The binder, a nanobody, covers a surface of a DUF3024 domain-containing protein from Actinomycetes where a helix bearing hydrophobic and acidic side chains lies beside strands and loops. All structures and binding changes described here come from computational prediction, not from the lab.

Target sequence: MPVIPASTKTSLPQRLRARARANWPQLAAVHVRYQGQFAYVTVELTGGQQLPVMRLRYSGSAHRWSLATYRASNNSYEDQYWFSGTTEEALDFVCDVLISPITDWPHPSTEPSTPEGLVRFPR

Starting nanobody: QLQLVESGGGLVQAGGSLRLSCTASGSAAAMGWFRQGPGKEREFVAVILIRSGIKYYVDSVKGRFTISRDNAKNTLYLQMNSLKSEDTAVYYCAAQTPGYDAEEYWGKGTRVTVSS

Predicted starting complex, target first:
């Protein structure tokens, strides 16, 4: 029901790109497409590969979004209904879970690197 | 195939503490705790992202519960303090494999009963 404000559509990609530059050097670009209350986010890796990663749902605040993560096997988005956070927190989540395992990118961690990455809750 | 075994559940009085453990048979990219109270749907409690160490909690447990992981023992913990009767539930450990086509694994659960 809530419509994403034009100001939010302008600032959201800027915020995501700033976060990507700060935390996720394997990303070369972040692209956002809007449909209704949704923002669909695709990242581009430094090698040129473009990867859909998440759908953010606006619920009335530019600071709190619902998250769905991309599932490649059926070209769909799977809701992470436990998530309620900023666009930057959502980007960190999908980069840690979807992108870092693919790129084998080192990340600060208390664990030796694992060969596989992350997350779906619950079903 | 990843196996998850929970332990540490029991009966405790309101205001008390318990620590749940979950031992995993292999590697996961995220691990977390969910719970299902009597007559309720399963709800998220907490999750830790293994590579980054980032943690998320449901609002009702913030400041009372702490999720952590012992990398050497491949064991996930949930420290539950200041327990309330509404925390009564079967607590499930969950884990997810990496990537776009991740698989979910669940433990059998451990029962926590908080008496008033």
């Amino acid at each position: 029901m809530p419509v994403i404000p034009a100001s939010t559509k302008t600032s959201l990609p800027q915020r995501l790109r700033a976060r990507a530059r700060a935390n996720w050097p394997q990303l070369a670009a972040v692209h956002v497409r809007y449909q209704g209350q949704f923002a669909y986010v695709t990242v581009e890796l430094t090698g040129g590969q473009q990867l859909p990663v998440m759908r953010l749902r606006y619920s009335g605040s530019a600071h709190r979004w619902s998250l769905a993560t991309y599932r490649a096997s059926n070209n769909s988005y799977e809701d992470q209904y436990w998530f309620s956070g900023t666009t930057e927190e959502a980007l960190d989540f999908v980069c840690d879970v979807l992108i870092s395992p693919i790129t084998d990118w080192p990340h600060p961690s208390t664990e030796p690197s694992t060969p596989e990455g992350l997350v779906r809750f619950p079903r | 195939q990843l196996q998850l075994v929970e332990s540490g559940g029991g009966l405790v009085q309101a205001g008390g503490s318990l620590r749940l453990s979950c031992t995993a048979s292999g590697s996961a990219a995220a691990m977390g705790w969910f719970r299902q109270g009597p007559g309720k749907e399963r709800e998220f409690v907490a999750v830790i992202l293994i590579r980054s160490g980032i943690k998320y909690y449901v609002d009702s447990v913030k400041g009372r519960f702490t999720i952590s992981r012992d990398n050497a023992k491949n064991t996930l913990y949930l420290q539950m303090n200041s327990l309330k009767s509404e925390d009564t539930a079967v607590y499930y450990c969950a884990a997810q494999t990496p990537g776009y086509d991740a698989e979910e694994y669940w433990g059998k659960g451990t029962r926590v009963t908080v008496s008033s």

Numbering runs sequentially along each chain rather than by an antibody scheme. Each variant is built on and compared with the reference, the best design so far, which is initially the starting nanobody.

## Variant 1: A29D, R51L, P98N

With A29D, R51L and P98N, one in each binding loop (CDR), computed binding goes down sharply. In the reference, binder R51 rests against target S100 and P101, binder P98 also meets target P101, and binder A29 has no lasting contact. The variant cannot be placed reliably, and the loss cannot be assigned to any one substitution.

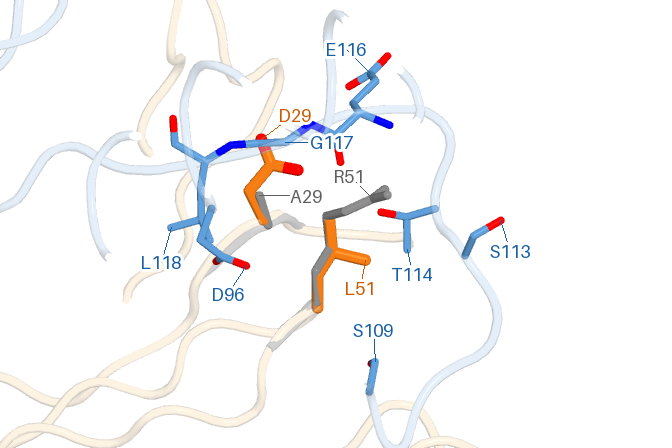
R51L and A29D overlaid on the reference pose near target D96 and L118, with old side chains gray, new ones orange and target residues blue. The close-ups each come from a single predicted structure, whose polar contacts are dashed; the description keeps to bonds found in a majority of the models.

## Variant 2: L49W

L49W, in CDR2, scores below the reference. The leucine lies against F93 and D96 on the target helix. Tryptophan may be too bulky for that space, although there is no dependable pose to confirm it.

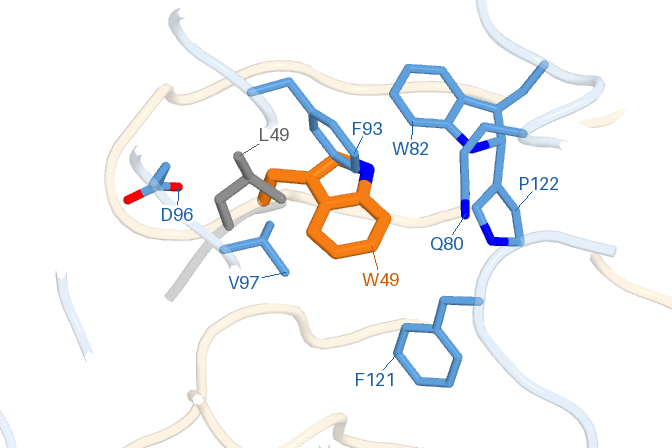
L49W beside target W82, F93, D96 and V97.

## Variant 3: I50K, Y56A, Y100W

Together, I50K, Y56A and Y100W underperform in silico. Binder I50 has no steady partner, but Y56, just past CDR2, contacts target W82. Y100, in CDR3, sits among target L51, Y70, A72, L98 and I102 and hydrogen-bonds to the target P52 backbone. Losing either tyrosine could matter, but the new binding mode is uncertain.

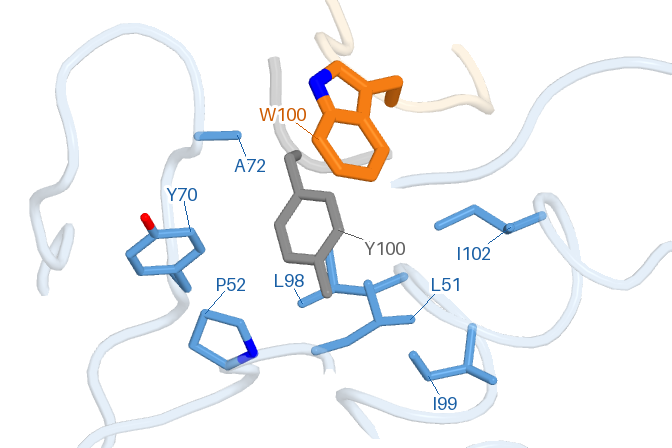
Y100W overlaid on the reference pose, with target P52, Y70 and L98.

## Variant 4: S52T, Q96N, P98G

The combination of S52T, Q96N and P98G is predicted to be tolerated, scoring about level with the reference, which stays. Binder T52 keeps a hydrogen bond to target D96 and adds packing, but loses the backbone bond. In a shifted pose, binder N96 and G98 give up packing on target V119 and P101 and only graze the surface. Binder Y100 gains a backbone hydrogen bond with target A72, so gains and losses may cancel.

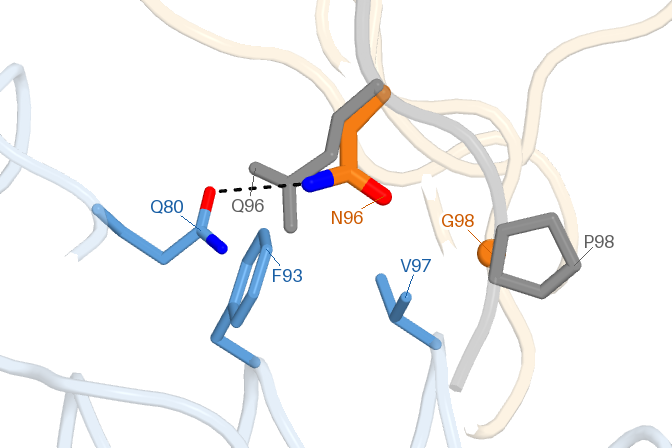
Q96N and P98G near target Q80, F93 and V97, with the old binder overlaid on the new pose.

## Variant 5: L49Y, R51S, Y100S

L49Y, R51S and Y100S are predicted to destabilize the complex greatly. All replace side chains that touch the target helix, and no reliable pose emerges. Serine probably leaves the hydrophobic pocket around binder Y100 unfilled, though its effect is not isolated.

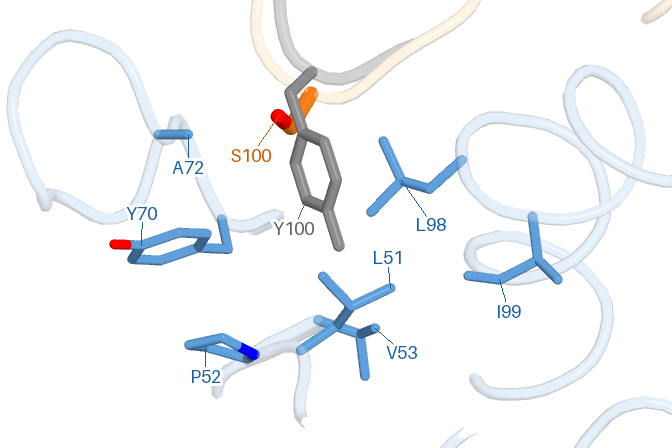
Y100S among target L51, P52, Y70 and L98.

## Variant 6: A29G, K55T, A102G

With A29G, K55T and A102G, computed binding goes up sharply, and all three enter the reference. Binder G29 now brushes target D96 and V97, binder position 55 still has no steady contact, and binder G102 keeps the backbone hydrogen bond to target R71.

The larger changes lie elsewhere as the pose shifts. Binder I54 and Y56 gain packing on target D92 and E89 respectively, and binder D101 adds a backbone hydrogen bond to target R71. Binder F34 and A94 leave target F121, and binder E104 moves away from the like charge of target E78. The glycines may let the loops settle more closely, but no substitution can be credited alone.

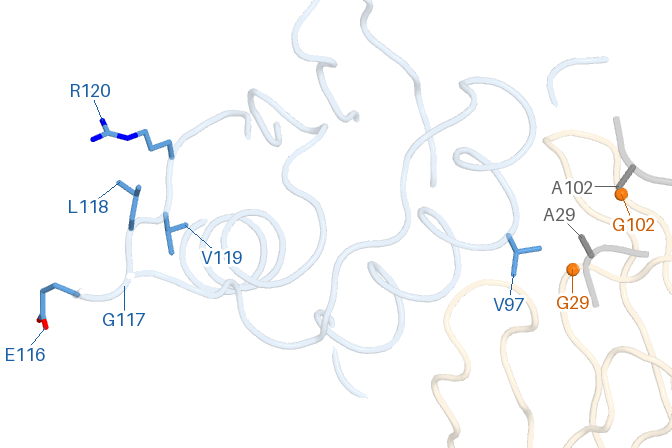
A102G and A29G with target V97, V119 and R120.

## Variant 7: Q96L

Q96L, in CDR3, outperforms the reference in silico and is carried forward. Glutamine only skims the target here, whereas leucine packs against target W82, F93 and V97. Binder A94 and E104 also gain contacts with target W82, through packing and a hydrogen bond respectively. A nonpolar side chain likely suits this hydrophobic patch better than an amide, which is costly to strip of water.

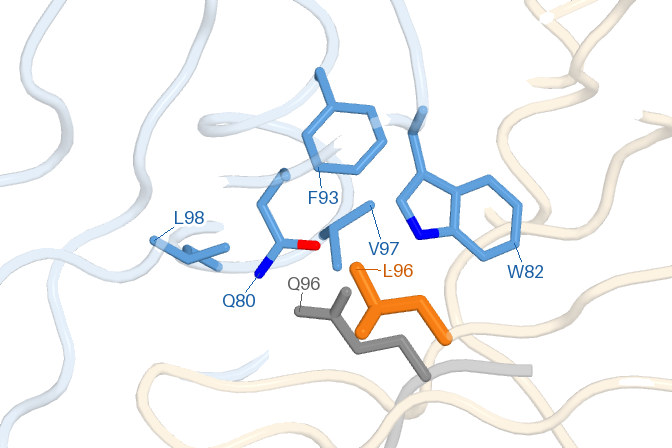
Q96L beside target W82, F93 and V97.

## Variant 8: G29L

G29L, in CDR1, is predicted to be severely damaging. The glycine lightly touches target D96 and V97, and the leucine variant has no trustworthy pose. There may be little room beside the helix, or the loop may need glycine's backbone freedom.

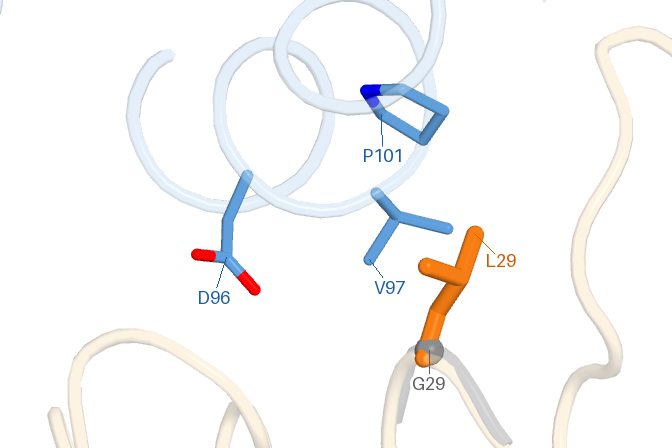
G29L overlaid on the reference pose, with target D96, V97 and P101.

## Variant 9: Y100I

Y100I scores far below the reference. Isoleucine still reaches target Y70, A72, L98 and I102, but loses the hydrogen bond to the target P52 backbone. Binder A94, L96 and E104 also lose their contacts with target W82. Hydrophobicity alone seems insufficient: this pocket apparently favors tyrosine's ring and terminal hydroxyl.

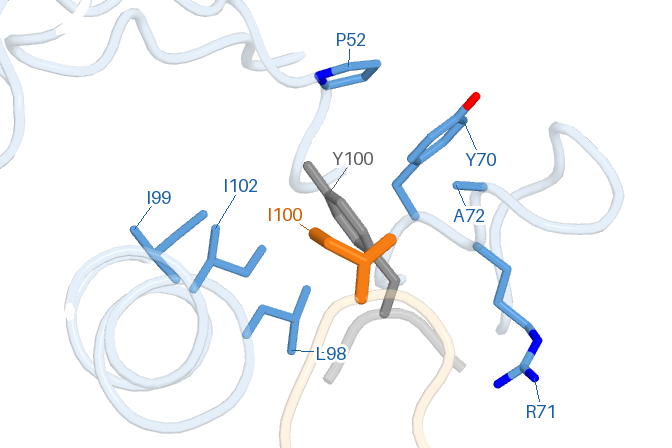
Y100I among target P52, Y70, A72 and I102.

## Variant 10: R51W, A95Y, Y100M

Computed binding goes down with R51W, A95Y and Y100M. Binder W51 trades arginine's salt bridge with target D104 for packing on target W24 and a backbone hydrogen bond to target D96. Binder Y95 finds no steady partner, while M100 loses contact with target P52, I102 and L118. The pose shifts and contacts with target W82 disappear, leaving several possible causes.

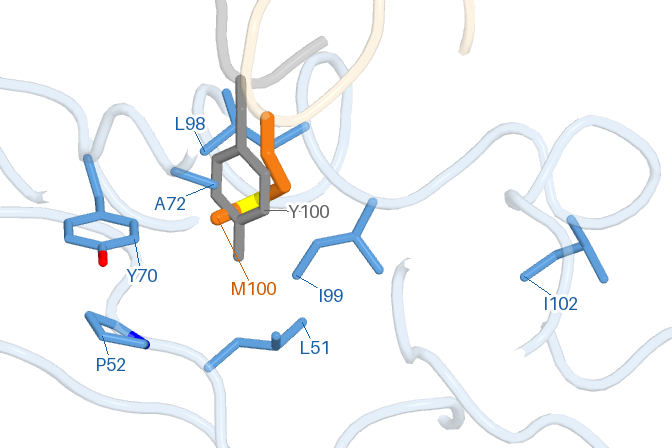
Y100M with target P52, Y70, A72 and L98.

## Variant 11: A30I, L96H, G99V

A30I, L96H and G99V underperform by a wide margin in silico. In the reference, binder A30 grazes target W82 and V97, binder L96 covers the hydrophobic patch, and binder G99 bonds backbone to backbone with target V97. Branched side chains could crowd the small positions, and histidine may be too polar, but the predicted pose is too uncertain to tell.

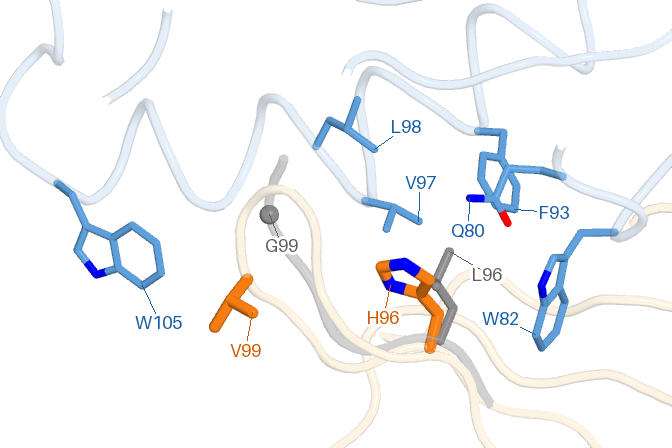
L96H and G99V overlaid on the reference pose, with target W82, F93 and V97.

## Variant 12: S52T, L96M, P98G

S52T, L96M and P98G are predicted to stabilize the complex, and this variant becomes the reference. Binder T52 retains serine's side-chain and backbone hydrogen bonds to target D96 and adds packing, plausibly through its methyl group. Binder M96 covers target F93 and V97 but no longer W82, and binder G98 only brushes target V97 and P101.

Elsewhere, binder Y56 gains packing on target W82 and F83, and binder Y100 on target L51, while binder A94 and E104 leave target W82. S52T and P98G bring no net gain alongside Q96N in variant 4, so their value may depend on the surrounding sequence.

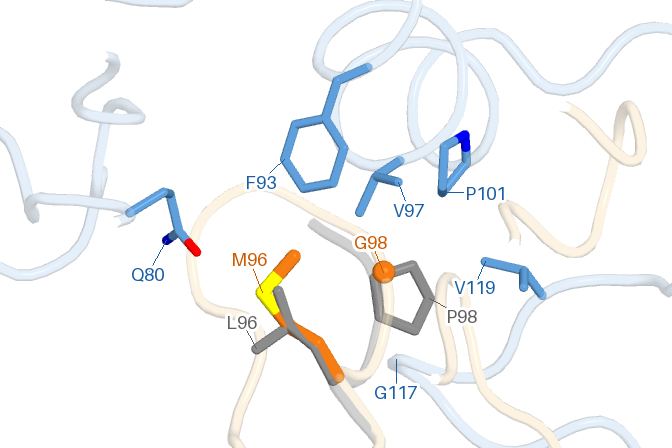
L96M and P98G near target F93, V97 and P101, with the old binder overlaid on the new pose.

## Variant 13: G99E

G99E, in CDR3, sends computed binding steeply down. The backbone hydrogen bond with target V97 survives, but the pose shifts: binder Y56 leaves target F83, and binder D101 gains packing on target R71. Glutamate's bulk or charge may fit poorly beside this nonpolar stretch of helix.

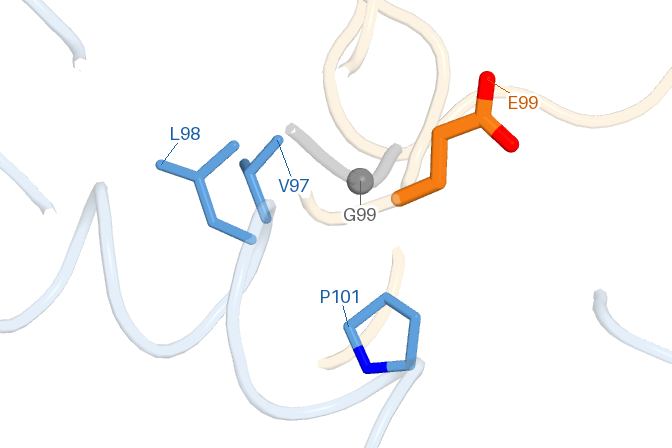
G99E beside target V97, L98 and P101.

## Variant 14: G99S

G99S also scores far below the reference. The bond to target V97 again persists in a shifted pose, but binder F34 leaves target W82 and binder Y56 loses its hydrogen bond to the target E89 backbone. Since even a small neutral residue is costly, position 99 probably depends on glycine's flexibility or lack of a side chain.

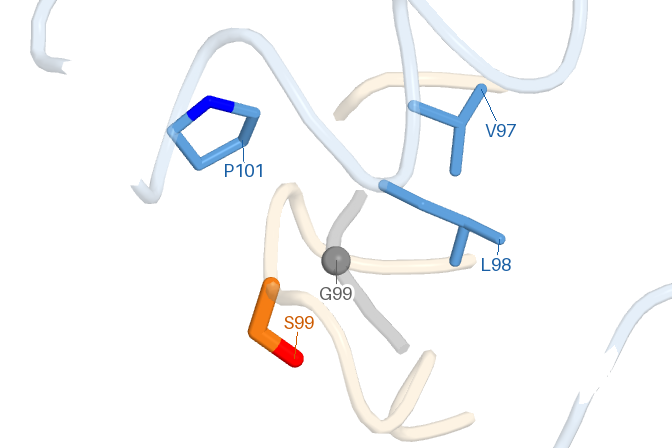
G99S beside target V97, L98 and P101.

## Variant 15: G29H, A30L, T97Q

G29H, A30L and T97Q are predicted to be highly damaging. Binder H29 gains packing on target V97 and P101, and binder L30 on target W82 and F93, while binder Q97 has no steady contact. As the pose shifts, binder T52 loses its hydrogen bonds to target D96 and binder M96 leaves target F93. A bulkier CDR1 may make its contacts at the expense of more valuable ones.

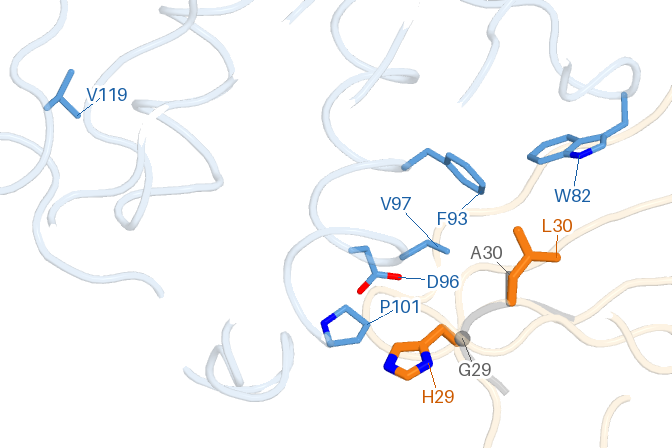
A30L and G29H with target W82, F93, V97 and P101.

## Variant 16: Y56R

Y56R strongly underperforms in silico. Tyrosine lies against target W82 and F83 and hydrogen-bonds to the target backbone at E89 and F93. Arginine replaces all of this with a salt bridge to target E89, and the pose moves. Charge pairing appears to be a poor exchange for aromatic packing combined with hydrogen bonding.

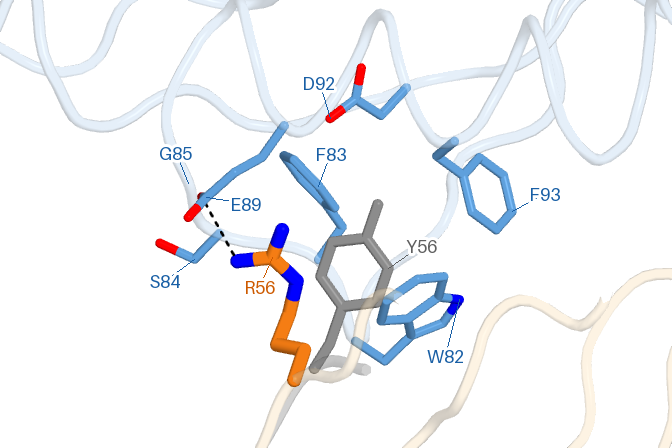
Y56R among target W82, F83, E89 and F93.

## Variant 17: I50L, M96N, E104L

I50L, M96N and E104L are predicted to destabilize the complex substantially. Binder position 50 only grazes target D96 either way, and binder L104 removes a like-charge approach to target E78 that is present again in this reference. Binder N96 loses methionine's packing on target F93 and V97 as the pose shifts. That loss is a plausible cause given variant 7, though it is not isolated.

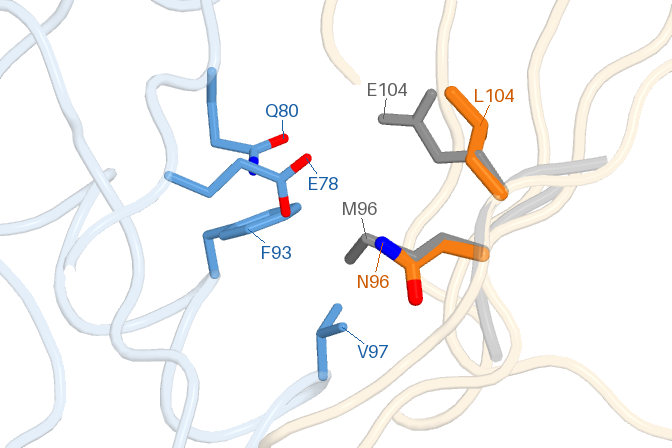
M96N and E104L with target E78, F93 and V97.

## Variant 18: L49I

With L49I, computed binding goes far down. Isoleucine still meets target F93 and D96, but the pose shifts and binder T52 loses its hydrogen bonds and packing with target D96. Branching nearer the backbone may displace CDR2. Together with L49W, this suggests that shape matters here as well as hydrophobicity.

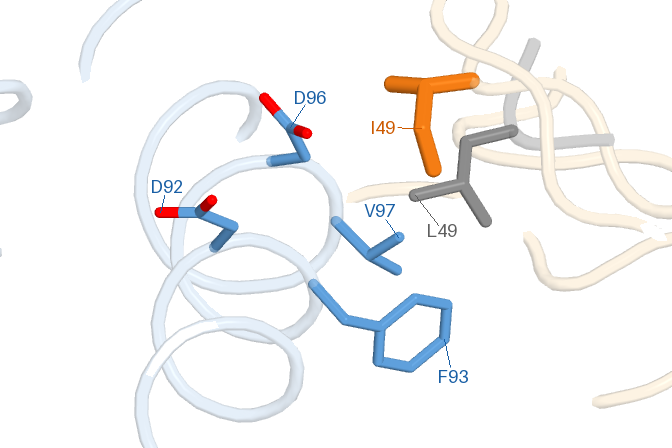
L49I beside target D92, F93 and D96.

## Variant 19: A28W

A28W, in CDR1, scores far below the reference. Neither residue touches the target steadily, and although the pose shifts, the contacts do not explain the result.

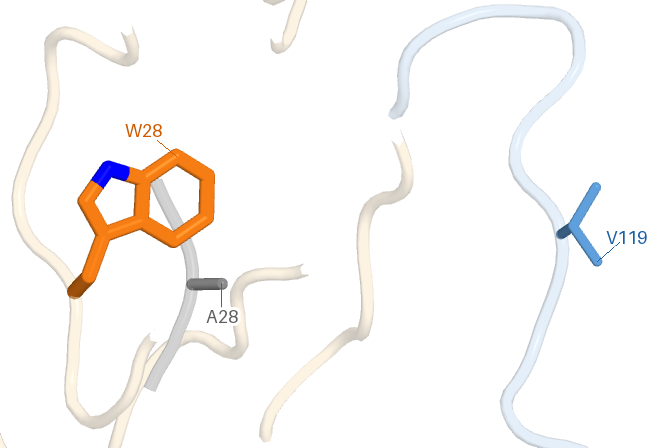
A28W with target V119.

## The final design and what the target favors

Variant 12 is the best overall and scores far above the start in computed binding, with a confidently predicted interface. It carries A29G, S52T, K55T, Q96M, P98G and A102G.

Final sequence: QLQLVESGGGLVQAGGSLRLSCTASGSAGAMGWFRQGPGKEREFVAVILIRTGITYYVDSVKGRFTISRDNAKNTLYLQMNSLKSEDTAVYYCAAMTGGYDGEEYWGKGTRVTVSS

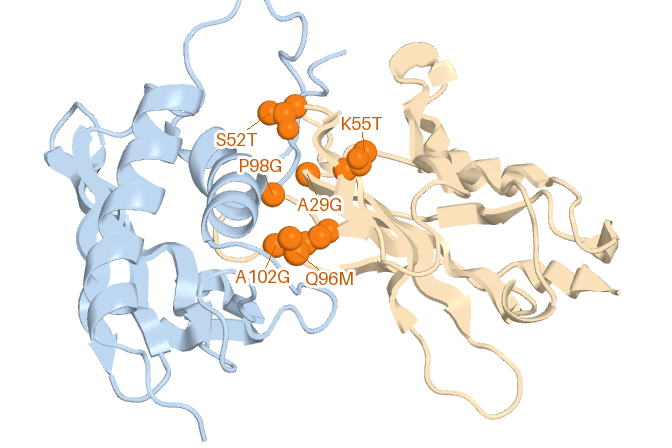
The final complex, with the target pale blue, the binder pale orange and side chains that differ from the start as orange spheres.

The predictions favor a binder that covers target W82, F93 and V97 with nonpolar side chains. Binder framework residues F34, F44 and V47 meet target W82, while binder position 96 does best with leucine or methionine against target F93 and V97. Along the helix, the favored arrangement is leucine at binder position 49, threonine or serine at 52 to hydrogen-bond with target D96, and binder I54 against target D92.

Tyrosine is preferred at binder positions 56 and 100, where it combines packing with hydrogen bonding to the target backbone. Binder Y56 meets target W82 and F83, and binder Y100 fills the pocket around target P52, Y70 and L98. Beside that pocket, binder D101 forms a salt bridge with target R71 and hydrogen bonds to target A72 and S73, while the backbone of binder G102 also engages target R71.

The predictions also favor glycine at binder positions 29 and 99, and argue against added bulk in CDR1, larger or differently branched residues at 49, polar residues at 96, and replacing either tyrosine. New packing or a new salt bridge is not predicted to be advantageous in the variants where it displaces these contacts.